Fitting a nanobody to a bacterial Fe2OG dioxygenase

The target is a bacterial Fe2OG dioxygenase domain-containing protein, or possibly one domain of it. The site of interest combines a helical surface with neighbouring loops.

Target sequence: MLEEEALYEYADPMSSINIHYARTGQELGWHFDNSSFAITLMIQEAEQGGVFEYISDMRNSAQGDMNYAGVERVLKGEVAAKQLSMPAGTLVMFRGRDAIHRVTPNEGETTRLLVVLAYNSQPGIALEPEAMKTFYGRIA

Starting nanobody sequence: EVKLVESGGGLVQPGGSLRLSCAASGSISGYFAMGWYRQTPGKQRDLVADIFSSGSTRYGDSVKGRFTISRDNTKNTVYLQMNSLKPEDTAVYYCYGKDDNFLRYWGQGTQVTVSS

Modelled complex:
């Protein structure tokens, strides 16, 4: 749950609710979010794989410090990332604009299901639908 | 309005070669990475190859050593040279790009068929 009192009510153009799913063999590659933060609720964990991995403070996009060299090293597998355990019912607030993150391939038969609520802390910032499209597919 | 346009797909015999091209157009000034994914029916898209603005490259395990990606940054165009093609390389090949804000763009896809 968001704890910020100053969070503006984001209508459809400023926020979105999406269900992310990953069937066997599906993954979500390394990326940053376009939103200020997201609240996620794990509905159904993969039995094997499907691990959320991340590196905090990878860049400072607000100050134009994009750290392209560091991002390249992550994408090439040259940097160790942290893993986050997300059993069903886990609620996480994640500031993914400057933390690079991914979900590893689902290696089991159980579909990974996650509800994602993406928010911006400033009025007028719209979430781009393409930022929510993934190799996992999208359920509107 | 960013568009990615693939070309160069087609039918080829096993052991043959093809060269795919992907040109990016629109108002975007640069890409952090451009590359190729492929998809066979009933499966998700898999990374084939990509190339970063630095010139550094990645390859999927099944194509490493046989495929070569290159990039013309002045035209925002990426090329995929595919050699020693195998029937398992048969797929729709999708160009993609990641811009400097990490937004992803996809092309329409081009069919590559390797038939004995």
């Amino acid at each position: 749950m968001l704890e910020e009192e100053a969070l503006y009510e984001y209508a459809d153009p400023m926020s979105s609710i999406n269900i992310h799913y990953a069937r066997t063999g599906q993954e979500l590659g390394w990326h940053f979010d376009n939103s200020s933060f997201a609240i996620t609720l794990m509905i159904q964990e993969a039995e094997q794989g499907g691990v959320f991995e991340y590196i905090s403070d990878m860049r400072n996009s607000a100050q134009g410090d994009m750290n392209y060299a560091g991002v390249e090293r992550v994408l090439k597998g040259e940097v160790a990332a942290k893993q986050l355990s997300m059993p069903a019912g886990t609620l996480v607030m994640f500031r993914g604009r400057d933390a690079i993150h991914r979900v590893t391939p689902n290696e089991g038969e159980t579909t990974r299901l996650l509800v994602v609520l993406a928010y911006n802390s400033q009025p007028g910032i719209a979430l781009e639908p393409e930022a929510m499209k993934t190799f996992y597919g999208r359920i509107a | 309005e960013v568009k990615l346009v693939e070309s160069g797909g087609g039918l080829v015999q096993p052991g043959g070669s093809l060269r795919l091209s992907c040109a990016a157009s629109g108002s975007i000034s640069g890409y952090f990475a451009m590359g190729w994914y492929r998809q066979t029916p009933g499966k998700q898209r898999d990374l084939v190859a990509d190339i970063f603005s630095s010139g550094s490259t990645r390859y999927g395990d099944s194509v490493k050593g046989r495929f070569t990606i290159s990039r013309d940054n002045t035209k925002n165009t990426v090329y995929l040279q595919m050699n020693s093609l195998k029937p398992e390389d048969t797929a729709v090949y999708y160009c993609y790009g990641k811009d400097d804000n990490f937004l992803r763009y996809w092309g329409q896809g081009t069919q590559v068929t390797v038939s004995s």

Residues are numbered sequentially along each chain, without an antibody scheme. The target's helical surface includes Tyr68, Val71, Glu72, Leu75 and Lys76, and its loops supply Trp30 through Asn34, Arg59 and Met66. Every structure and outcome here is computed, with nothing measured at the bench. Each mutant is built on the current lead and compared with it, beginning with the starting nanobody.

Does serine in place of Asp100, with isoleucine in place of Leu103, hurt or help binding? Both lie in the binder's CDR3 loop, and their contacts are unknown because the starting nanobody cannot be placed reliably on the target.

Result: It hurts predicted binding. The mutant has no dependable placement either, so contacts offer no explanation.

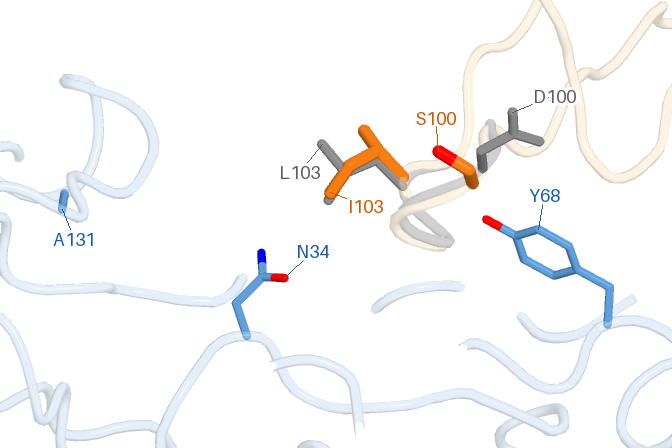
Serine and isoleucine in place of Asp100 and Leu103 near target Asn34, Tyr68 and Ala131, with old side chains gray, new ones orange and target residues blue. Only one of the repeated predictions is pictured each time, with dashes for its possible hydrogen bonds; the text goes by what most predictions agree on, which may be fewer bonds.

Methionine in place of Phe102, another CDR3 residue with unknown contacts, leaves binding about equal. True or false?

Result: False; the mutant is predicted to bind far better and becomes the current lead. A definite pose emerges, with Met102 against target Trp30, His31, Phe32, Val71 and Leu75. Its nonpolar chain plausibly suits this largely hydrophobic patch.

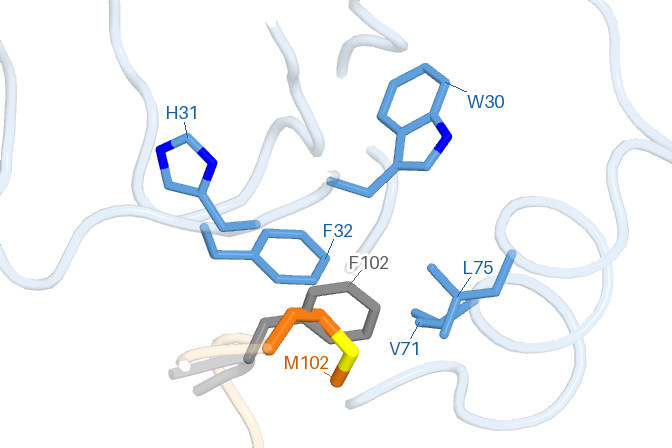
Methionine in place of Phe102 beside target Trp30, His31, Phe32, Val71 and Leu75, with the old binder overlaid on the new pose.

Binder Arg58, in CDR2, hydrogen-bonds to the backbone of target Leu75 and rests against Lys76, while binder Leu103 has no lasting contact. Would you expect glycine in place of each to push affinity up or down?

Result: Down, steeply, in the prediction, and the pose becomes uncertain. Lost arginine contacts or glycine's extra flexibility could be responsible.

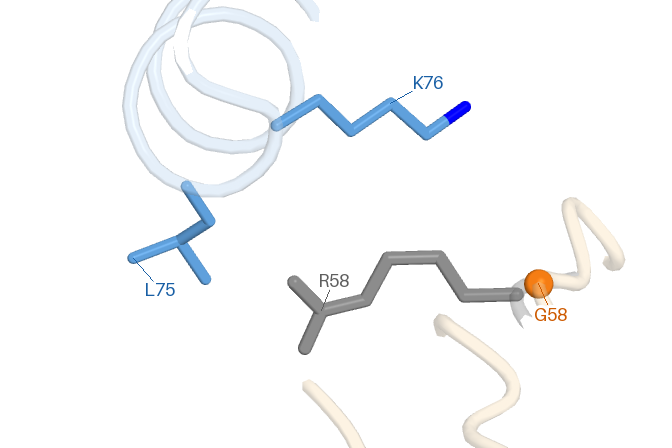
Glycine in place of Arg58, overlaid on the earlier pose beside target Leu75 and Lys76.

In CDR3, Asn101 lies against target Phe32, pairs with it backbone to backbone, and hydrogen-bonds to target Asn34 and Arg59. Does phenylalanine in place of Asn101 damage binding?

Result: It does; modelled binding suffers badly. In a shifted pose, Phe101 keeps the backbone bond and touches target Phe32, Asp33 and Asn34. That packing apparently cannot replace the hydrogen bonds to Asn34 and Arg59.

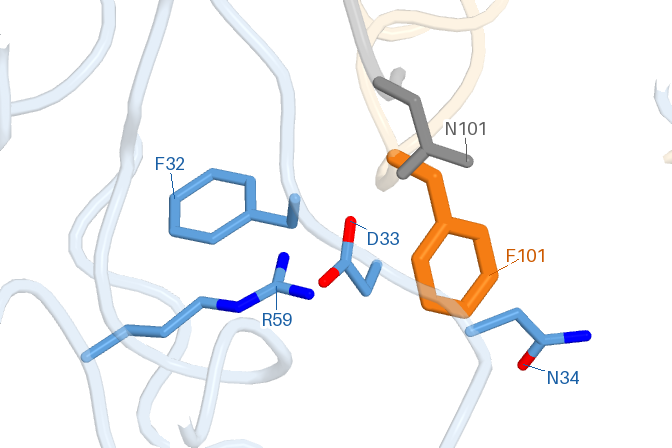
Phenylalanine in place of Asn101, with target Phe32, Asp33, Asn34 and Arg59.

Take alanine in place of Gly30 in CDR1 and threonine in place of Arg104 in CDR3, where neither original residue steadily touches the target. Is this mutant tighter or looser than the current lead?

Result: Tighter, as predicted, and both mutations carry forward. Neither new residue makes a steady contact, so the interface leaves the gain unexplained.

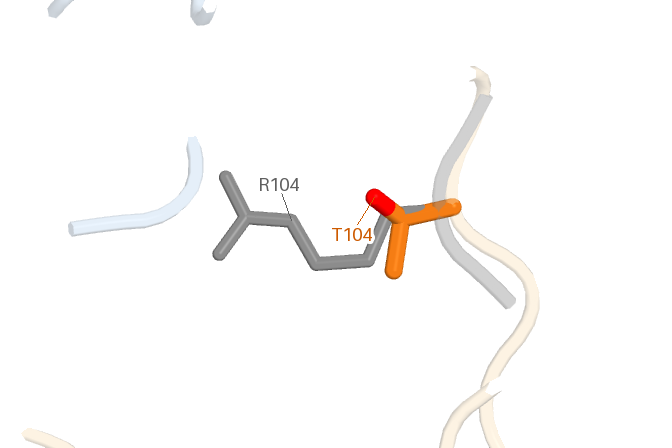
Threonine in place of Arg104, with no target residue near enough to draw.

Binder Asn101 still bonds to target Phe32, Asn34 and Arg59. Does valine in its place hurt or help?

Result: It hurts predicted binding greatly. The pose moves, and Val101 trades those bonds for contact with target Met66. Binder Asp100 loses its bond to target Arg59 and now bonds to Tyr68 through the backbone, while binder Met102 leaves target His31. Asparagine probably helps position the whole loop.

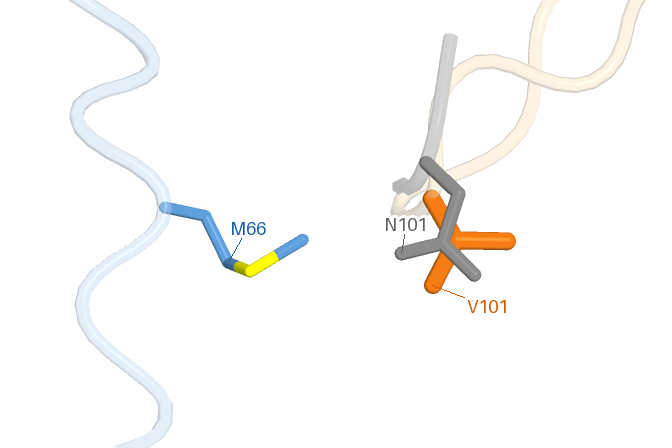
Valine in place of Asn101 near target Met66, with the old binder overlaid on the new pose.

In CDR2, Phe52 leans on target Glu72 and Lys76. Lysine in place of Phe52, with tryptophan in place of the hydrogen-bonding Asn101, leaves binding about equal. True or false?

Result: False; computed binding is far worse, and no reliable pose remains. Losing Asn101 may be enough to explain this, though lysine's share is unknown.

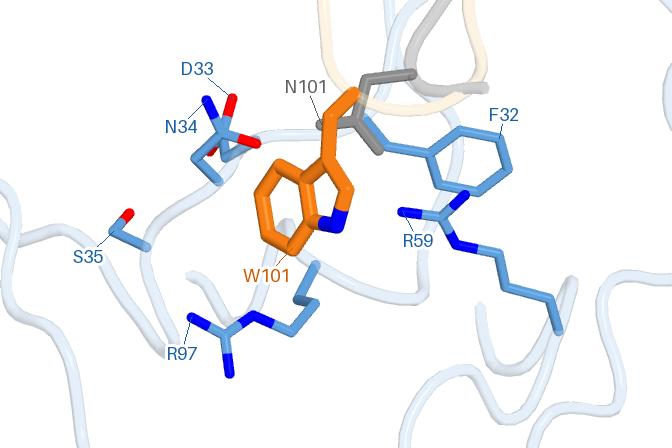
Tryptophan in place of Asn101, overlaid on the earlier pose near target Phe32, Asp33, Asn34 and Arg59.

Binder Ala33, in CDR1, has no regular partner on the target. Do you think valine in its place pushes affinity up or down?

Result: Neither direction, it seems, in the prediction. Val33 only grazes target Leu75, perhaps too lightly to matter here.

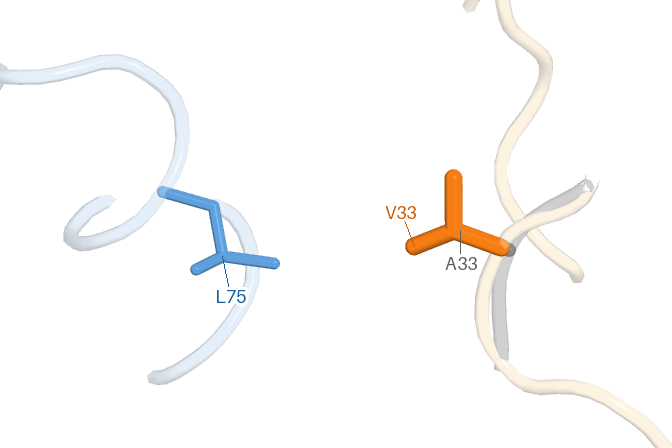
Valine in place of Ala33 near target Leu75, with the old binder overlaid on the new pose.

The binder's own Phe32, in CDR1, covers target Tyr68, Val71, Glu72 and Leu75, while its Leu103 brushes target His31. Does proline in place of Phe32, with lysine in place of Leu103, damage binding?

Result: It doesn't; predicted binding is stable, and the current lead stays. Pro32 keeps only target Tyr68, and Lys103 has no steady partner. The ring's broad contact may be dispensable.

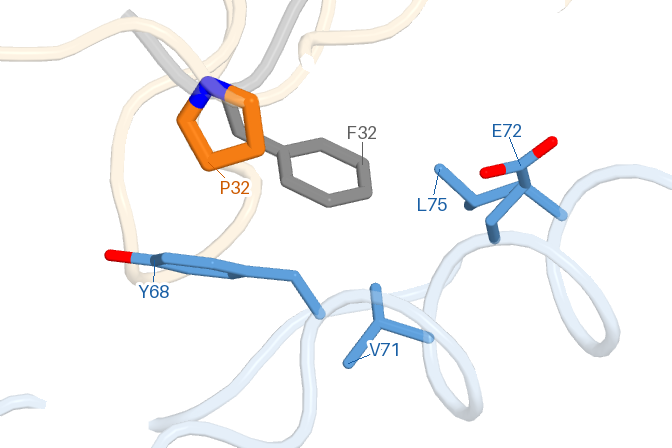
Proline in place of binder Phe32, with target Tyr68, Val71, Glu72 and Leu75.

Binder Phe52 meets target Glu72 and Lys76, and Lys98 in CDR3 just reaches target Leu75. With tyrosine in place of Phe52 and arginine in place of Lys98, is the mutant tighter or looser?

Result: Looser, by the calculation. Tyr52 keeps the same partners, and Arg98 skims target Trp30 and Leu75. Such similar contacts reveal neither the cause nor which mutation is responsible.

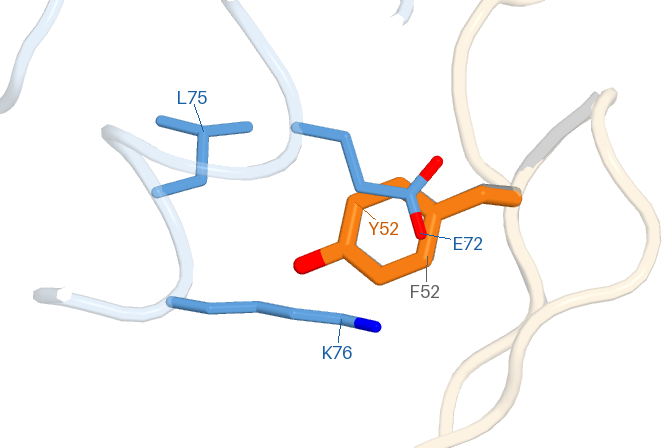
Tyrosine in place of Phe52, with target Glu72, Leu75 and Lys76.

Binder Phe32 lies across the target helix, and Ser54 in CDR2 hydrogen-bonds to target Glu72. Does isoleucine in place of each hurt or help?

Result: It hurts modelled binding severely. Ile32 retains only target Tyr68, and Ile54 touches target Ala69 but has no hydroxyl to offer Glu72. Binder Phe52 and Ser56 lose target Lys76, while Met102 exchanges target His31 for Trp30 and Ile100. A disrupted CDR2 network is a likely cause, though neither mutation is tested alone.

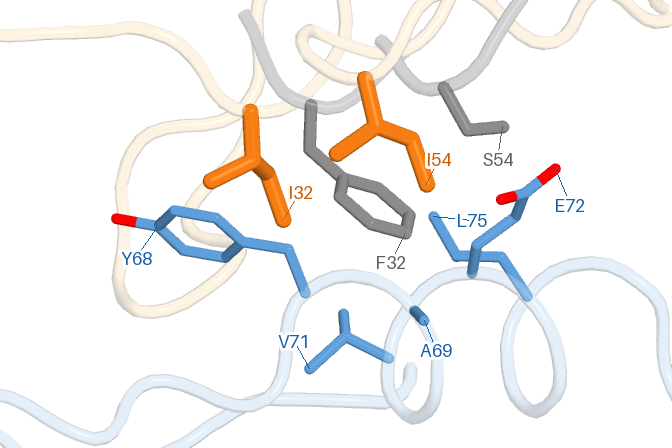
Isoleucines in place of binder Phe32 and Ser54, with target Tyr68, Ala69, Val71, Glu72 and Leu75.

In CDR2, Ser56 hydrogen-bonds to target Glu72 and Lys76. Asparagine in its place, with leucine in place of Asn101 at the target's loops, leaves binding about equal. True or false?

Result: False; the mutant is expected to bind worse. Asn56 holds target Glu72 but loses Lys76. Leu101 keeps the backbone bond and rests on target Phe32 and Asn34 without bonding to Asn34 or Arg59, and binder Asp100 loses target Tyr68. Missing hydrogen bonds in either loop could explain the decline.

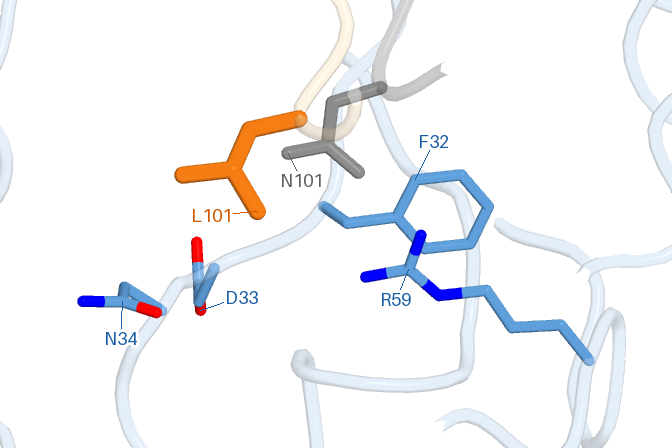
Leucine in place of Asn101, with target Phe32, Asp33, Asn34 and Arg59.

What is your view of proline alone in place of binder Phe32, which touches target Tyr68, Val71, Glu72 and Leu75: does affinity go up or down?

Result: Neither, it seems; predicted affinity holds level. Pro32 touches only target Tyr68, and binder Met102 loses target His31. The large ring again appears unnecessary, but the current lead is unchanged.

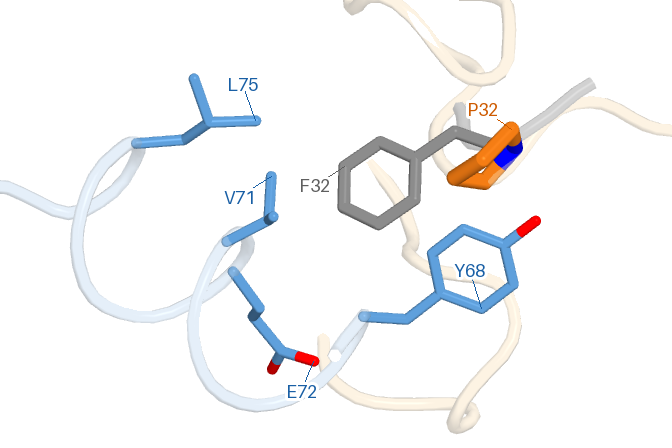
Proline in place of binder Phe32, beside target Tyr68, Val71, Glu72 and Leu75.

In CDR2, Ser53 has no steady contact, whereas binder Met102 sits against target His31, Phe32 and Val71. Does arginine in place of Ser53, with serine in place of Met102, damage binding?

Result: It does; predicted binding suffers. Arg53 gains packing and a hydrogen bond with target Tyr68, but Ser102 only brushes target Trp30, His31, Val71 and Leu75. Leaving that patch poorly filled probably outweighs anything arginine adds.

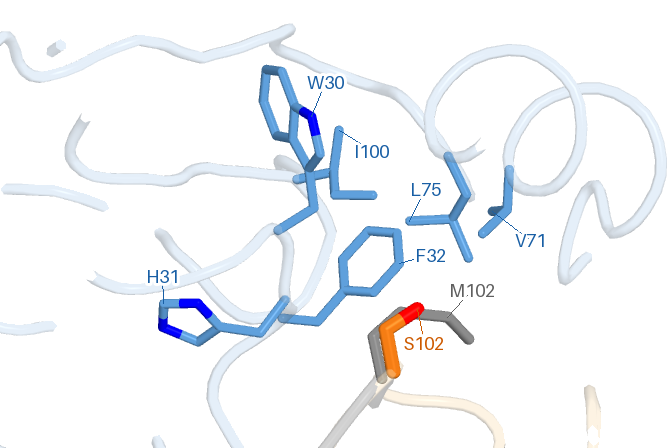
Serine in place of Met102, with target Trp30, His31, Phe32, Val71, Leu75 and Ile100.

Now combine proline in place of binder Phe32, which spans the target helix, with valine in place of Ala33, which lacks a steady contact. Is the mutant tighter or looser?

Result: Tighter in the prediction, making it the current lead. Pro32 rests on target Tyr68 and Val33 grazes Leu75, just as they do separately. Neither helps alone, so the gain belongs to the pair. The contacts do not explain it, though together they may favor a better CDR1 shape.

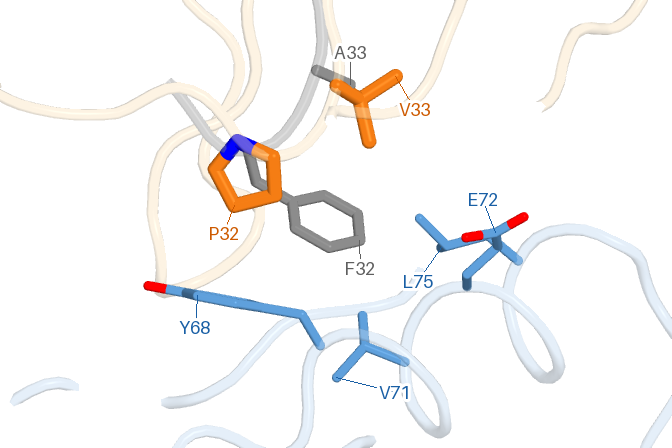
Proline and valine in place of binder Phe32 and Ala33, with target Tyr68, Val71, Glu72 and Leu75.

Binder Arg58 bonds to the backbone of target Leu75. Binder Asp100 touches target Met66 and Tyr68, hydrogen-bonding to Tyr68 and, through its backbone, to Arg59. Does valine in place of Arg58, with glutamate in place of Asp100, hurt or help?

Result: Neither; computed binding is about the same, and the current lead stays. In a shifted pose, Val58 meets target Lys76, while Glu100 keeps target Arg59 and Met66 but loses Tyr68. The lost bonds appear replaceable in this combination.

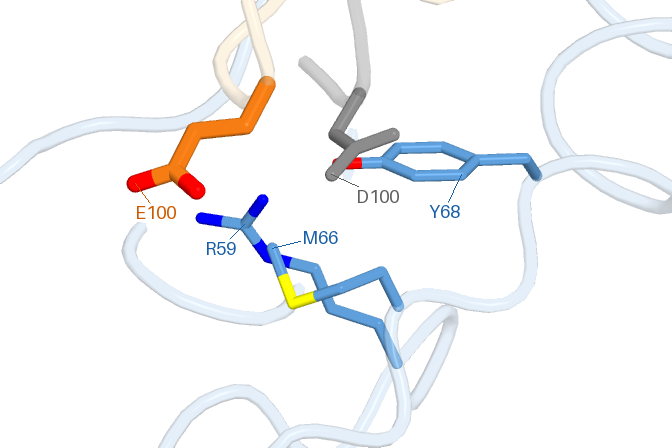
Glutamate in place of Asp100, with target Arg59, Met66 and Tyr68.

Binder Met102 now nestles against target His31, Phe32, Val71 and Leu75. Tyrosine in its place leaves binding about equal. True or false?

Result: False; the mutant is predicted to bind better and becomes the current lead. Tyr102 presses on target Phe32, Val71 and Leu75, while binder Leu103 takes up target His31. The ring may fill the patch well, but aromatic character alone cannot explain this, since the original phenylalanine fares poorly. The hydroxyl or the intervening mutations may matter.

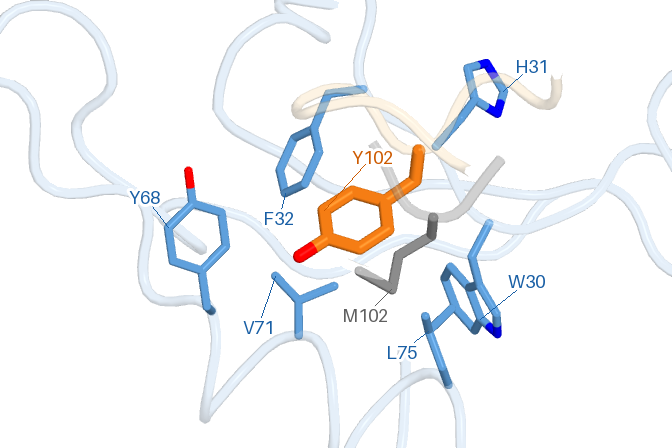
Tyrosine in place of Met102, with target Trp30, His31, Phe32, Tyr68, Val71 and Leu75.

Binder Asn101 bonds to the target's loops, and Tyr102 occupies the hydrophobic patch. Would you say valine in place of Asn101, with glycine in place of Tyr102, pushes affinity up or down?

Result: Down, by a large predicted margin. The pose shifts, and Val101 keeps its hold on target Phe32 but loses Asn34 and Arg59. Gly102 merely skims target Trp30 and His31, and binder Leu103 leaves His31. Polar and hydrophobic losses probably both contribute.

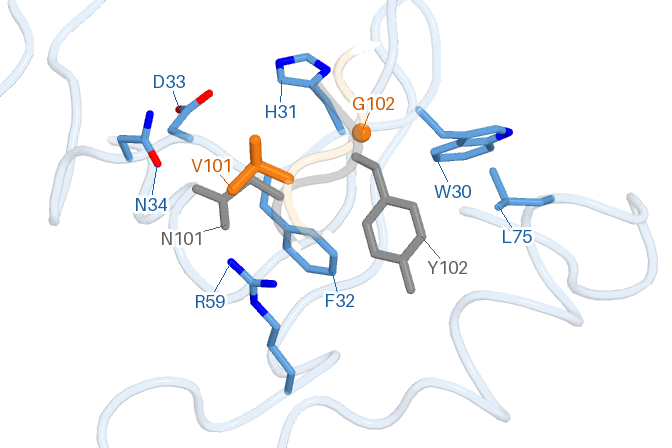
Valine and glycine in place of Asn101 and Tyr102, with target Trp30 through Asn34, Arg59 and Leu75.

The best design overall carries alanine in place of Gly30, proline in place of Phe32, valine in place of Ala33, tyrosine in place of Phe102 and threonine in place of Arg104. It is predicted to bind far better than the start, with a confidently modelled interface.

Final sequence: EVKLVESGGGLVQPGGSLRLSCAASGSISAYPVMGWYRQTPGKQRDLVADIFSSGSTRYGDSVKGRFTISRDNTKNTVYLQMNSLKPEDTAVYYCYGKDDNYLTYWGQGTQVTVSS

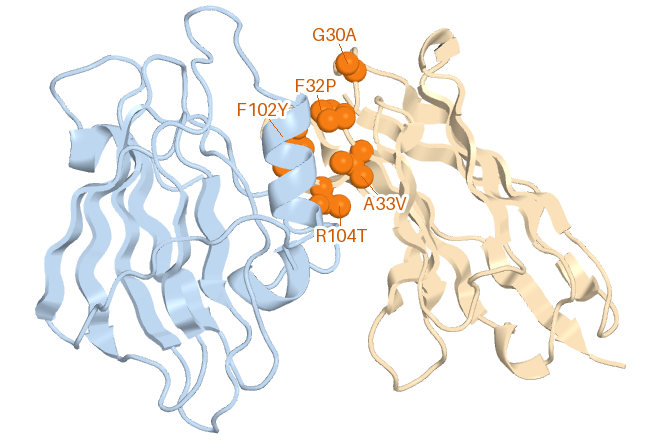
The final complex, with the target pale blue, the binder pale orange and side chains that differ from the start as orange spheres.

What, then, does this target want? In CDR3, the predictions favor asparagine at 101, pairing with the backbone of target Phe32 and hydrogen-bonding to Asn34 and Arg59. At 102 they favor methionine or, better, tyrosine against target Phe32, Val71 and Leu75. On either side, binder Asp100 meets target Arg59, Met66 and Tyr68, and binder Leu103 meets target His31.

Along the helix, the predictions favor keeping binder Phe52 for packing, with the small hydroxyl side chains of Ser54 and Ser56 bonding to target Glu72 and Ser56 also reaching Lys76. Binder Arg58 bonds to the backbone of target Leu75 but seems less essential. In CDR1, they favor Pro32 and Val33 together, and away from the interface they favor the pair Ala30 and Thr104.

The predictions weigh most clearly against hydrophobic replacements for binder Asn101. With less certainty, because these mutations come paired with others, they also discourage a tiny residue at 102, isoleucine at 54, lysine or tyrosine at 52, and glycines at 58 and 103.